A phenylalanine in a loop, next to a strand bearing isoleucine and proline, marks this site on the target, a dinitrogenase iron-molybdenum cofactor biosynthesis domain-containing protein. The binder is a nanobody. Every structure and outcome here is predicted, not measured.

Target: MRVAMTVWGDRVSPVLDCARSLLVVEMAGSKVVDKAIEFVEAGYLPGMMRIIRKHGVQVLICGAVSQELANIIETCDVELIPFLAGDAETILETFARGQSISAFAMPGCRCAGGCRRRNDWSALKTSGNRSR

Starting nanobody: AVQLQASGGGFVQPGGSLRLSCAASGFTLSKYTTGWFRQAPGKEREFVSAILLRYQVEYYADSVKGRFTISRDNSKNTVYLQMNSLRAEDTATYYCAAGKRAFIFNPKGAYWGQGTQVTVSS

A model of the two together, with the target as the first chain:
């Protein structure tokens, strides 16, 4: 299975539109068996999608993404796992083992009806309030 | 026919717990993103929680994180929302929805269930 992730250094890129690197991995036997870095032009989705098709990528992992871009990406025969943050290798190894990556998920609030701007990043910055 | 059935609502005191169920018929939930939304009177419908596709990535609104847990039982084709430490502001009609896309932020083209009422009051 081939999986791609938009990255910045060793971490998931915070925003898909701003990513300049696409990490493409092969997963077999519950582990990552091959890796490649592909460079992409930030904000140029057709270029990223060409690389995704070239490698036969089935799953794309990313950080923040607009609904418009998510819809476009999903029409291209790739499954999107959005709104993750953290160490790229750790996420990919956890995913390859079939273990939950939910610990890396950011809050996904888009404020239905009120979160219409493409760059409404503030809804994703809130810390959990678990205590009392 | 494709159907989602939400159930498990009721009256509960603050600090109490409820478990909502969303059972699907006519399609296999493990191939879909399934989520919970809620709407209080006079407010817009808001996202509560979702579980993504077969990879089971769980998402939570900040207002419920740490108190609510979404889960899926593939053998029963059902998604659950375990709601703990309930507060008055959790009072709403809760809706489940399922879709093939990352619809958790805009459920266009999703299948929707009937709502179930949750009332948290002293």
């Amino acid at each position: 299975m081939r999986v791609a992730m938009t990255v910045w250094g060793d971490r998931v890129s915070p925003v898909l539109d701003c990513a300049r690197s696409l990490l493409v991995v092969e997963m077999a036997g519950s582990k990552v068996v091959d890796k490649a870095i592909e460079f992409v032009e930030a904000g140029y989705l057709p270029g990223m999608m060409r690389i995704i098709r070239k490698h036969g990528v089935q799953v794309l992992i990313c950080g923040a993404v607009s609904q418009e871009l998510a819809n476009i990406i999903e029409t291209c025969d790739v499954e999107l796992i959005p709104f993750l943050a953290g160490d790229a290798e750790t996420i990919l190894e956890t995913f390859a083992r079939g273990q939950s990556i939910s610990a890396f998920a950011m809050p996904g609030c888009r404020c239905a009806g009120g979160c219409r701007r493409r760059n409404d990043w503030s809804a994703l910055k809130t810390s959990g309030n678990r205590s009392r | 026919a494709v159907q989602l059935q939400a159930s498990g609502g009721g009256f509960v005191q603050p600090g109490g717990s409820l478990r909502l169920s969303c059972a699907a018929s006519g399609f296999t939930l493990s191939k879909y993103t399934t989520g919970w939304f809620r709407q209080a009177p006079g407010k817009e419908r808001e996202f509560v929680s979702a579980i993504l596709l077969r990879y089971q990535v769980e998402y939570y609104a900040d207002s419920v994180k740490g108190r609510f847990t979404i889960s899926r039982d593939n053998s029963k084709n059902t998604v659950y929302l375990q709601m703990n430490s309930l507060r008055a502001e959790d009072t709403a009609t809760y809706y489940c929805a399922a879709g093939k896309r990352a619809f958790i932020f805009n459920p266009k083209g999703a299948y929707w269930g009937q709502g179930t009422q949750v009332t948290v009051s002293s």

Numbering is sequential along each chain, not by an antibody scheme. Each mutant is compared with its parent, the best design so far.

## Mutant 1

Problem: Would a nanobody with proline in place of Leu53 and serine in place of Gly99 be preferred over the starting design?

Solution: Yes, it is predicted to bind far better, and becomes the parent. Neither position holds a steady target contact before or after, and binder Asn106 stops packing against target Gln67, so contacts do not explain the gain. Proline may stiffen CDR2, but either substitution could be responsible.

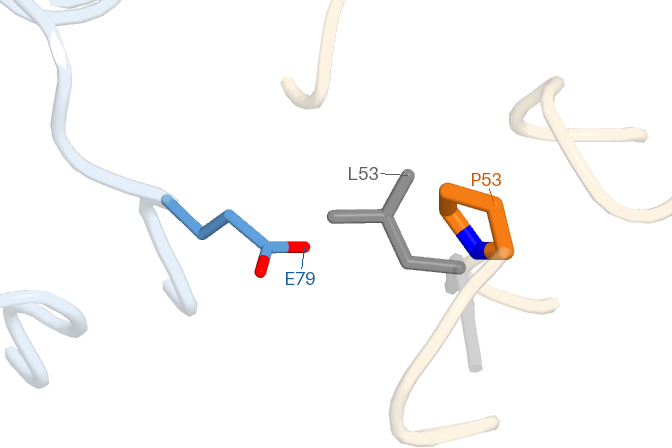
Proline in place of Leu53 near target Glu79, with the old side chain gray, the new orange and target residues blue. These views use one predicted model apiece and draw its polar contacts as dashes; only those that persist from model to model count as bonds in the text.

## Mutant 2

Problem: Would phenylalanine in place of Tyr59, with serine in place of Phe105, mature affinity?

Solution: No, predicted affinity erodes sharply. Without its hydroxyl, position 59 loses a hydrogen bond to the backbone of target Pro82. Serine trades packing against target Phe83 and Gly108 for hydrogen bonds to the Gly113 and Gly114 backbone, and the nanobody shifts. The new bonds apparently cannot repay the losses.

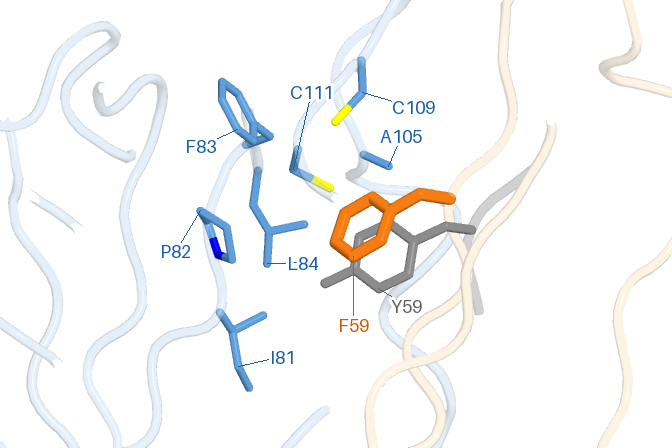
Phenylalanine in place of Tyr59, with target Pro82, Phe83 and Ala105.

## Mutant 3

Problem: Do asparagine in place of Gln56, serine in place of Lys108 and valine in place of Ala110 bring a gain in affinity?

Solution: Yes, modelled affinity improves, and all three carry forward. The pose moves, yet position 56 still only grazes target Ser102, 108 grazes target Gln67, and 110 has no stable contact. These contacts leave the gain unexplained.

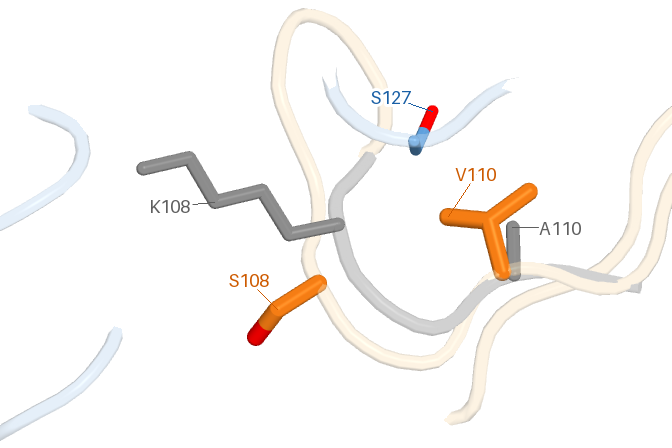
Serine in place of Lys108 and valine in place of Ala110, with target Ser127, the old binder overlaid on the new pose.

## Mutant 4

Problem: Consider asparagine in place of Tyr59 and threonine in place of Ile104. Do they raise, lower or preserve binding?

Solution: They greatly lower predicted binding, and no reliable pose emerges. In the parent, Ile104 has no steady contact, whereas Tyr59 bonds to target Pro82 and packs against it, Phe83 and Ala105. Asparagine is probably too short to do the same.

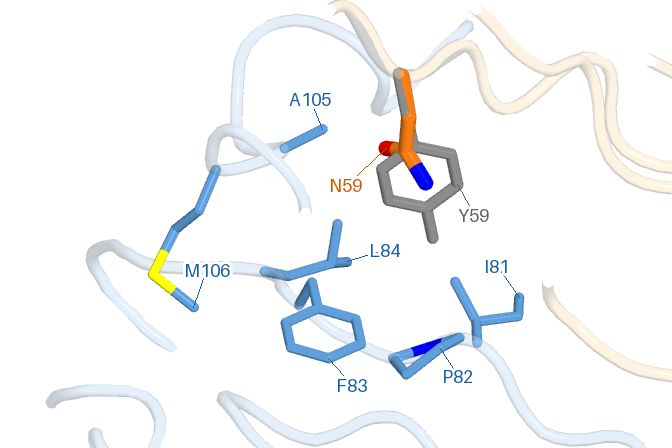
Asparagine in place of Tyr59, laid onto the parent's pose beside target Pro82, Phe83 and Ala105.

## Mutant 5

Problem: Is this binder improved by proline in place of Ile104 and leucine in place of Ser108?

Solution: It appears so: predicted binding improves, and this becomes the parent. Proline rests against target Phe83, where isoleucine had no lasting contact, while position 108 still just brushes target Gln67. In the shifted pose, binder Phe47 meets target Cys109, though binder Ala102 leaves target Pro82. Added nonpolar packing and a stiffer CDR3 may both help.

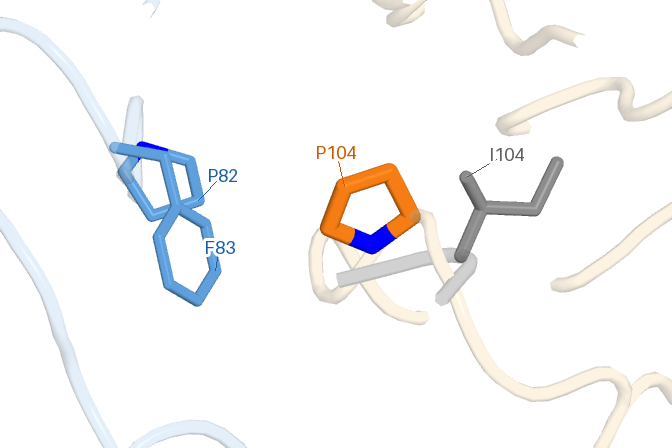
Proline in place of Ile104, with target Pro82 and Phe83.

## Mutant 6

Problem: Would valine in place of Tyr55 and tryptophan in place of Phe103 be preferred for engaging the target?

Solution: No, the parent is predicted to bind better. Valine keeps target Ile81 and Phe95 but no longer reaches Val59 or Glu79. Tryptophan retains the old ring's contacts and adds a hydrogen bond to the backbone of target Val65. Lost coverage at 55 is a plausible cause, though binder Asn106 also loses its bond to target Gln67.

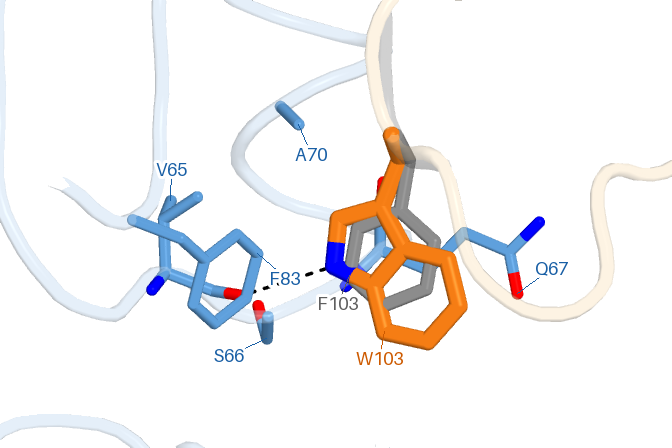
Tryptophan in place of Phe103, with target Val65, Ser66, Gln67, Ala70 and Phe83.

## Mutant 7

Problem: Would lysine in place of Ala102, with valine in place of Phe105, count as affinity maturation?

Solution: No, computed affinity falls steeply. Lysine forms a salt bridge with target Glu79, but alanine's backbone hydrogen bond to Glu74 and packing against Leu80 disappear as the pose shifts. Valine meets target Gln67 instead of Phe83, Cys109, Cys111 and Ala112, a nonpolar patch it may be too small to span.

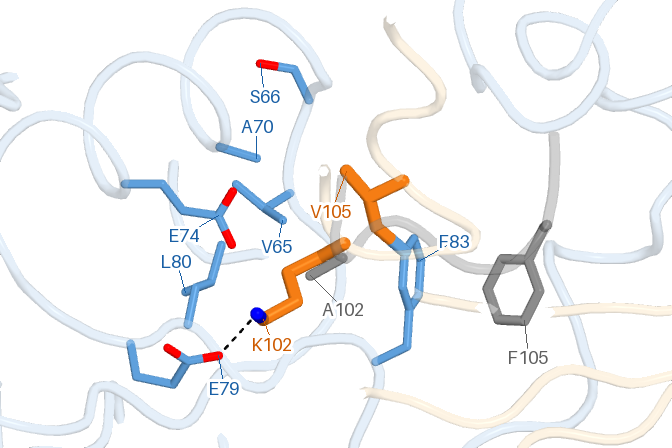
Lysine in place of Ala102 and valine in place of Phe105, with target Glu74, Glu79 and Phe83, the old binder overlaid on the new pose.

## Mutant 8

Problem: Is isoleucine in place of Val57, with histidine in place of Arg101, a gain-of-affinity change?

Solution: No, expected affinity is much reduced, and the complex cannot be modelled confidently. In the parent, Val57 sits against target Ile81 and Ile101, and Arg101 against target Asn71. Crowding at 57 or shorter reach at 101 is possible, but the cause is unresolved.

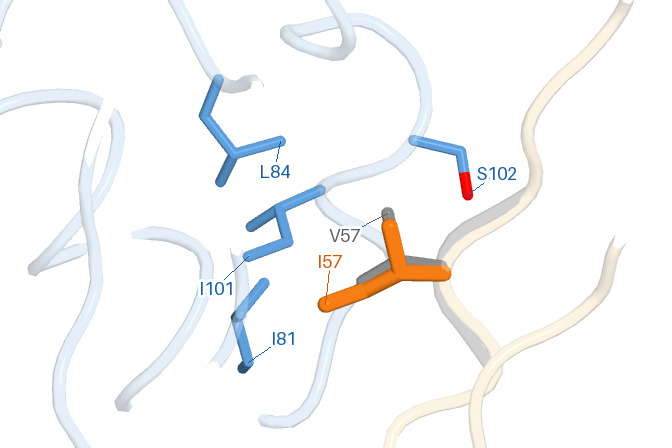
Isoleucine in place of Val57, laid onto the parent's pose beside target Ile81 and Ile101.

## Mutant 9

Problem: Consider histidine in place of Tyr55, isoleucine in place of Pro104 and glycine in place of Asn106. Does binding rise, fall or hold?

Solution: Predicted binding falls a long way. Histidine hydrogen-bonds to target Glu79 but loses Val59, isoleucine gives up target Phe83, and glycine lacks the amide that engaged target Gln67. The pose moves, perhaps partly because removing proline and adding glycine loosens CDR3.

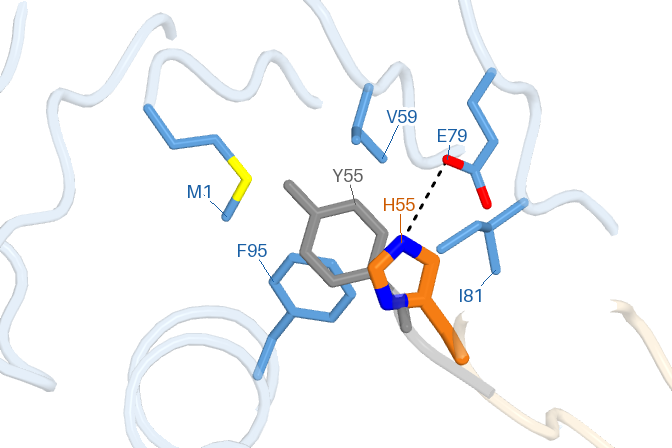
Histidine in place of Tyr55, with target Val59, Glu79, Ile81 and Phe95.

## Mutant 10

Problem: Is the binder improved by lysine in place of Arg101 and glycine in place of Ala102?

Solution: It appears not; modelled binding worsens. Packing against target Asn71 and Leu80 vanishes, and both new residues merely skim target Glu74. Glycine could in principle keep alanine's backbone bond to Glu74, so its loss may reflect a more mobile loop.

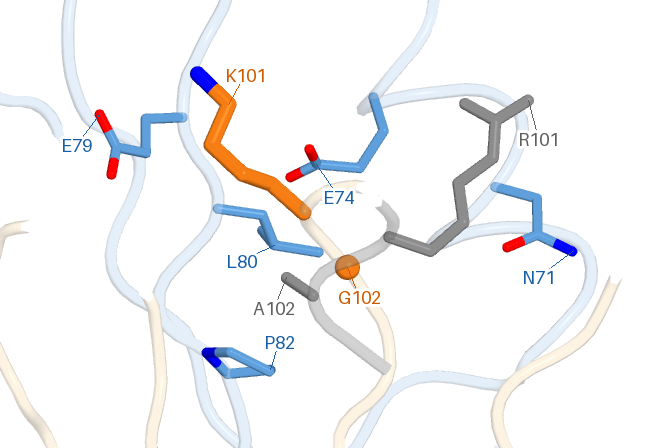
Lysine in place of Arg101 and glycine in place of Ala102, with target Asn71, Glu74 and Leu80.

## Mutant 11

Problem: Would a mutant with phenylalanine in place of Leu52 and tyrosine in place of Phe105 be preferred over the parent?

Solution: No, the parent is expected to bind far better, and the mutant has no dependable pose. The parent's Leu52 lies against target Ile81, where a ring might not fit. Tyrosine may also push a hydroxyl into the nonpolar patch around target Phe83 and Cys109.

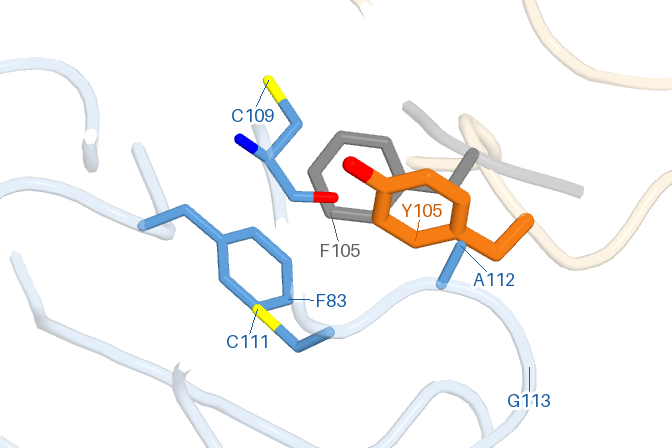
Tyrosine in place of Phe105, laid onto the parent's pose beside target Phe83, Cys109, Cys111 and Ala112.

## Mutant 12

Problem: Would glutamine in place of Arg101 and methionine in place of Phe105 mature affinity?

Solution: No, they erode predicted affinity. In a shifted pose, glutamine hydrogen-bonds to target Asn71, where arginine packed. Methionine keeps target Phe83 but loses Cys109, Cys111 and Ala112, suggesting that a flexible nonpolar chain covers this patch less well than a flat ring.

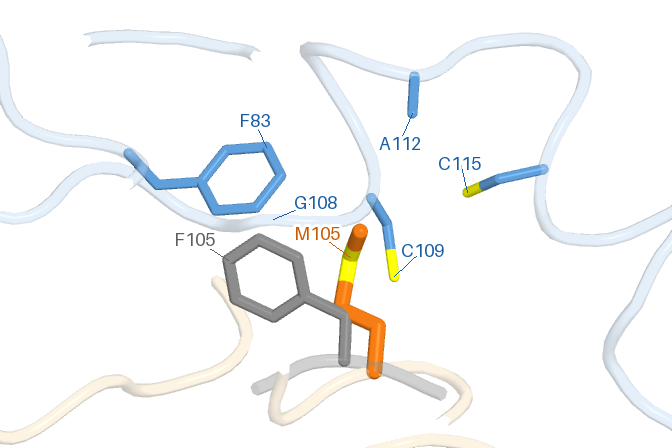
Methionine in place of Phe105, with target Phe83, Cys109 and Ala112, the old binder overlaid on the new pose.

## Mutant 13

Problem: Do glutamine in place of Tyr59 and tyrosine in place of Arg101 yield a gain in affinity?

Solution: No, computed affinity drops greatly, and the nanobody's placement is uncertain. The substitutions remove the side chains that met target Pro82, Ala105 and Asn71. Glutamine can donate a hydrogen bond, but probably lacks tyrosine's rigid reach.

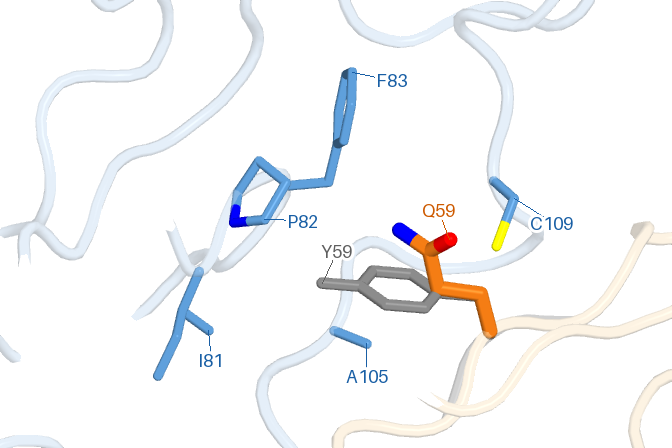
Glutamine in place of Tyr59, laid onto the parent's pose beside target Pro82 and Ala105.

## Mutant 14

Problem: Consider arginine in place of both Tyr55 and Tyr59. Does this raise, lower or preserve binding?

Solution: It lowers predicted binding severely, leaving no trustworthy pose. Although target Glu79 offers a nearby negative charge, the tyrosines covered largely nonpolar surface, including target Val59, Ile81, Phe95 and Ala105. Burying charges there is likely costly.

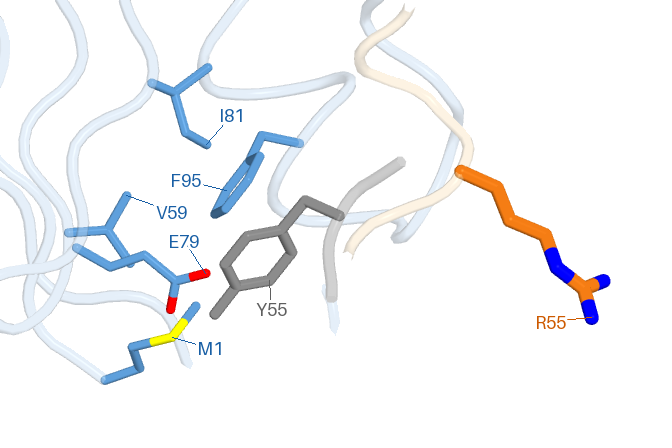
Arginine in place of Tyr55, laid onto the parent's pose beside target Val59, Glu79, Ile81 and Phe95.

## Mutant 15

Problem: Is this binder improved by lysine in place of Pro53 and glycine in place of Phe103?

Solution: It appears not; predicted binding weakens. Lysine makes salt bridges with target Glu74 and Glu79, where proline hardly reached Glu79. Glycine, however, forfeits the ring's packing against target Ser66, Gln67, Ala70 and Phe83, and the pose changes. The charge pairs seem insufficient to offset losing the ring and proline's rigidity.

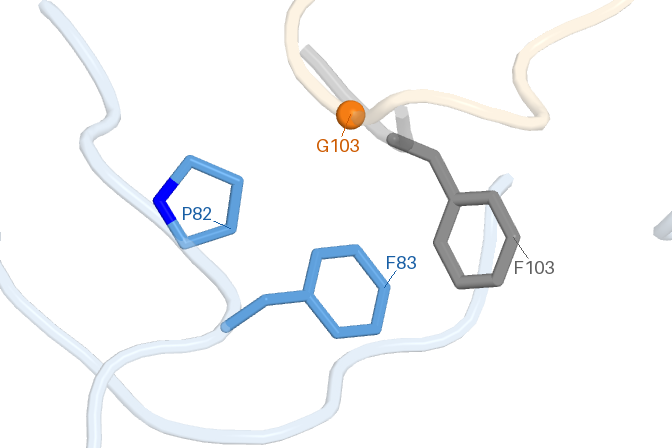
Glycine in place of Phe103, with target Pro82 and Phe83, the old binder overlaid on the new pose.

## Mutant 16

Problem: Would alanine in place of Glu58 and leucine in place of Phe105 be preferred for engaging the target?

Solution: No, the parent is predicted to bind much better. Alanine preserves the backbone hydrogen bond to target Ser102. Leucine leaves the target's Phe83 patch for Gln67, while binder Phe103 loses target Ser66 and Gln67 in the altered pose. This points to position 105, without isolating it.

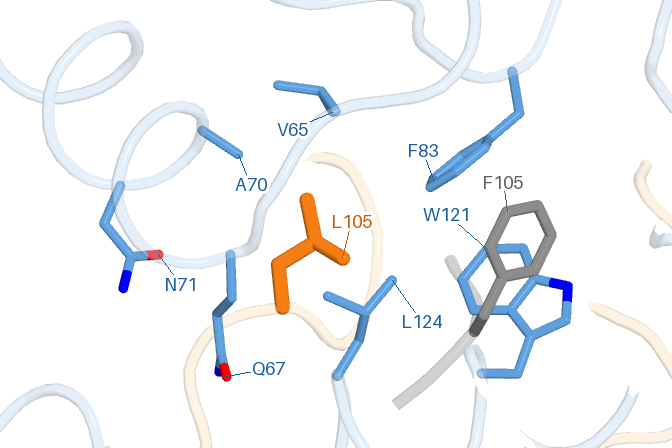
Leucine in place of Phe105, with target Gln67 and Phe83, the old binder overlaid on the new pose.

## The design and its target

The best design is mutant 5, predicted to bind far better than the start. It carries Pro53, Asn56, Ser99, Pro104, Leu108 and Val110.

Final nanobody: AVQLQASGGGFVQPGGSLRLSCAASGFTLSKYTTGWFRQAPGKEREFVSAILPRYNVEYYADSVKGRFTISRDNSKNTVYLQMNSLRAEDTATYYCAASKRAFPFNPLGVYWGQGTQVTVSS

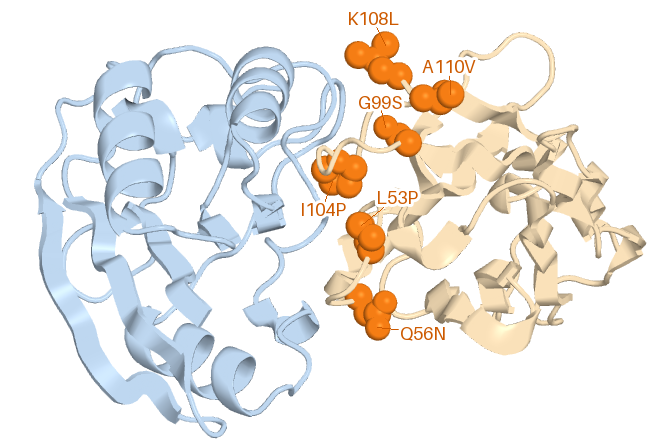
The final complex, target pale blue and binder pale orange, with side chains that differ from the start as orange spheres.

The predictions favor nonpolar rings around target Phe83: binder Phe103 toward Gln67 and Ala70, Pro104 alongside, and Phe105 toward the target's cysteine loop. Nearby, they favor binder Arg101 against target Asn71, Ala102 bonding through its backbone to target Glu74, and Asn106 at target Gln67.

In CDR2, they favor Tyr55 across target Val59, Ile81 and Phe95, Tyr59 bonding to target Pro82, and modest aliphatic side chains at 52 and 57 against target Ile81. Binder Arg54 adds a salt bridge to target Glu79.

Because substitutions came in groups, these individual preferences are inferences. The predicted gains arise at positions with little or no prior contact, so the favored course is to refine those and avoid shrinking the contacting aromatics, making them more polar, or trading their packing for new hydrogen bonds and salt bridges.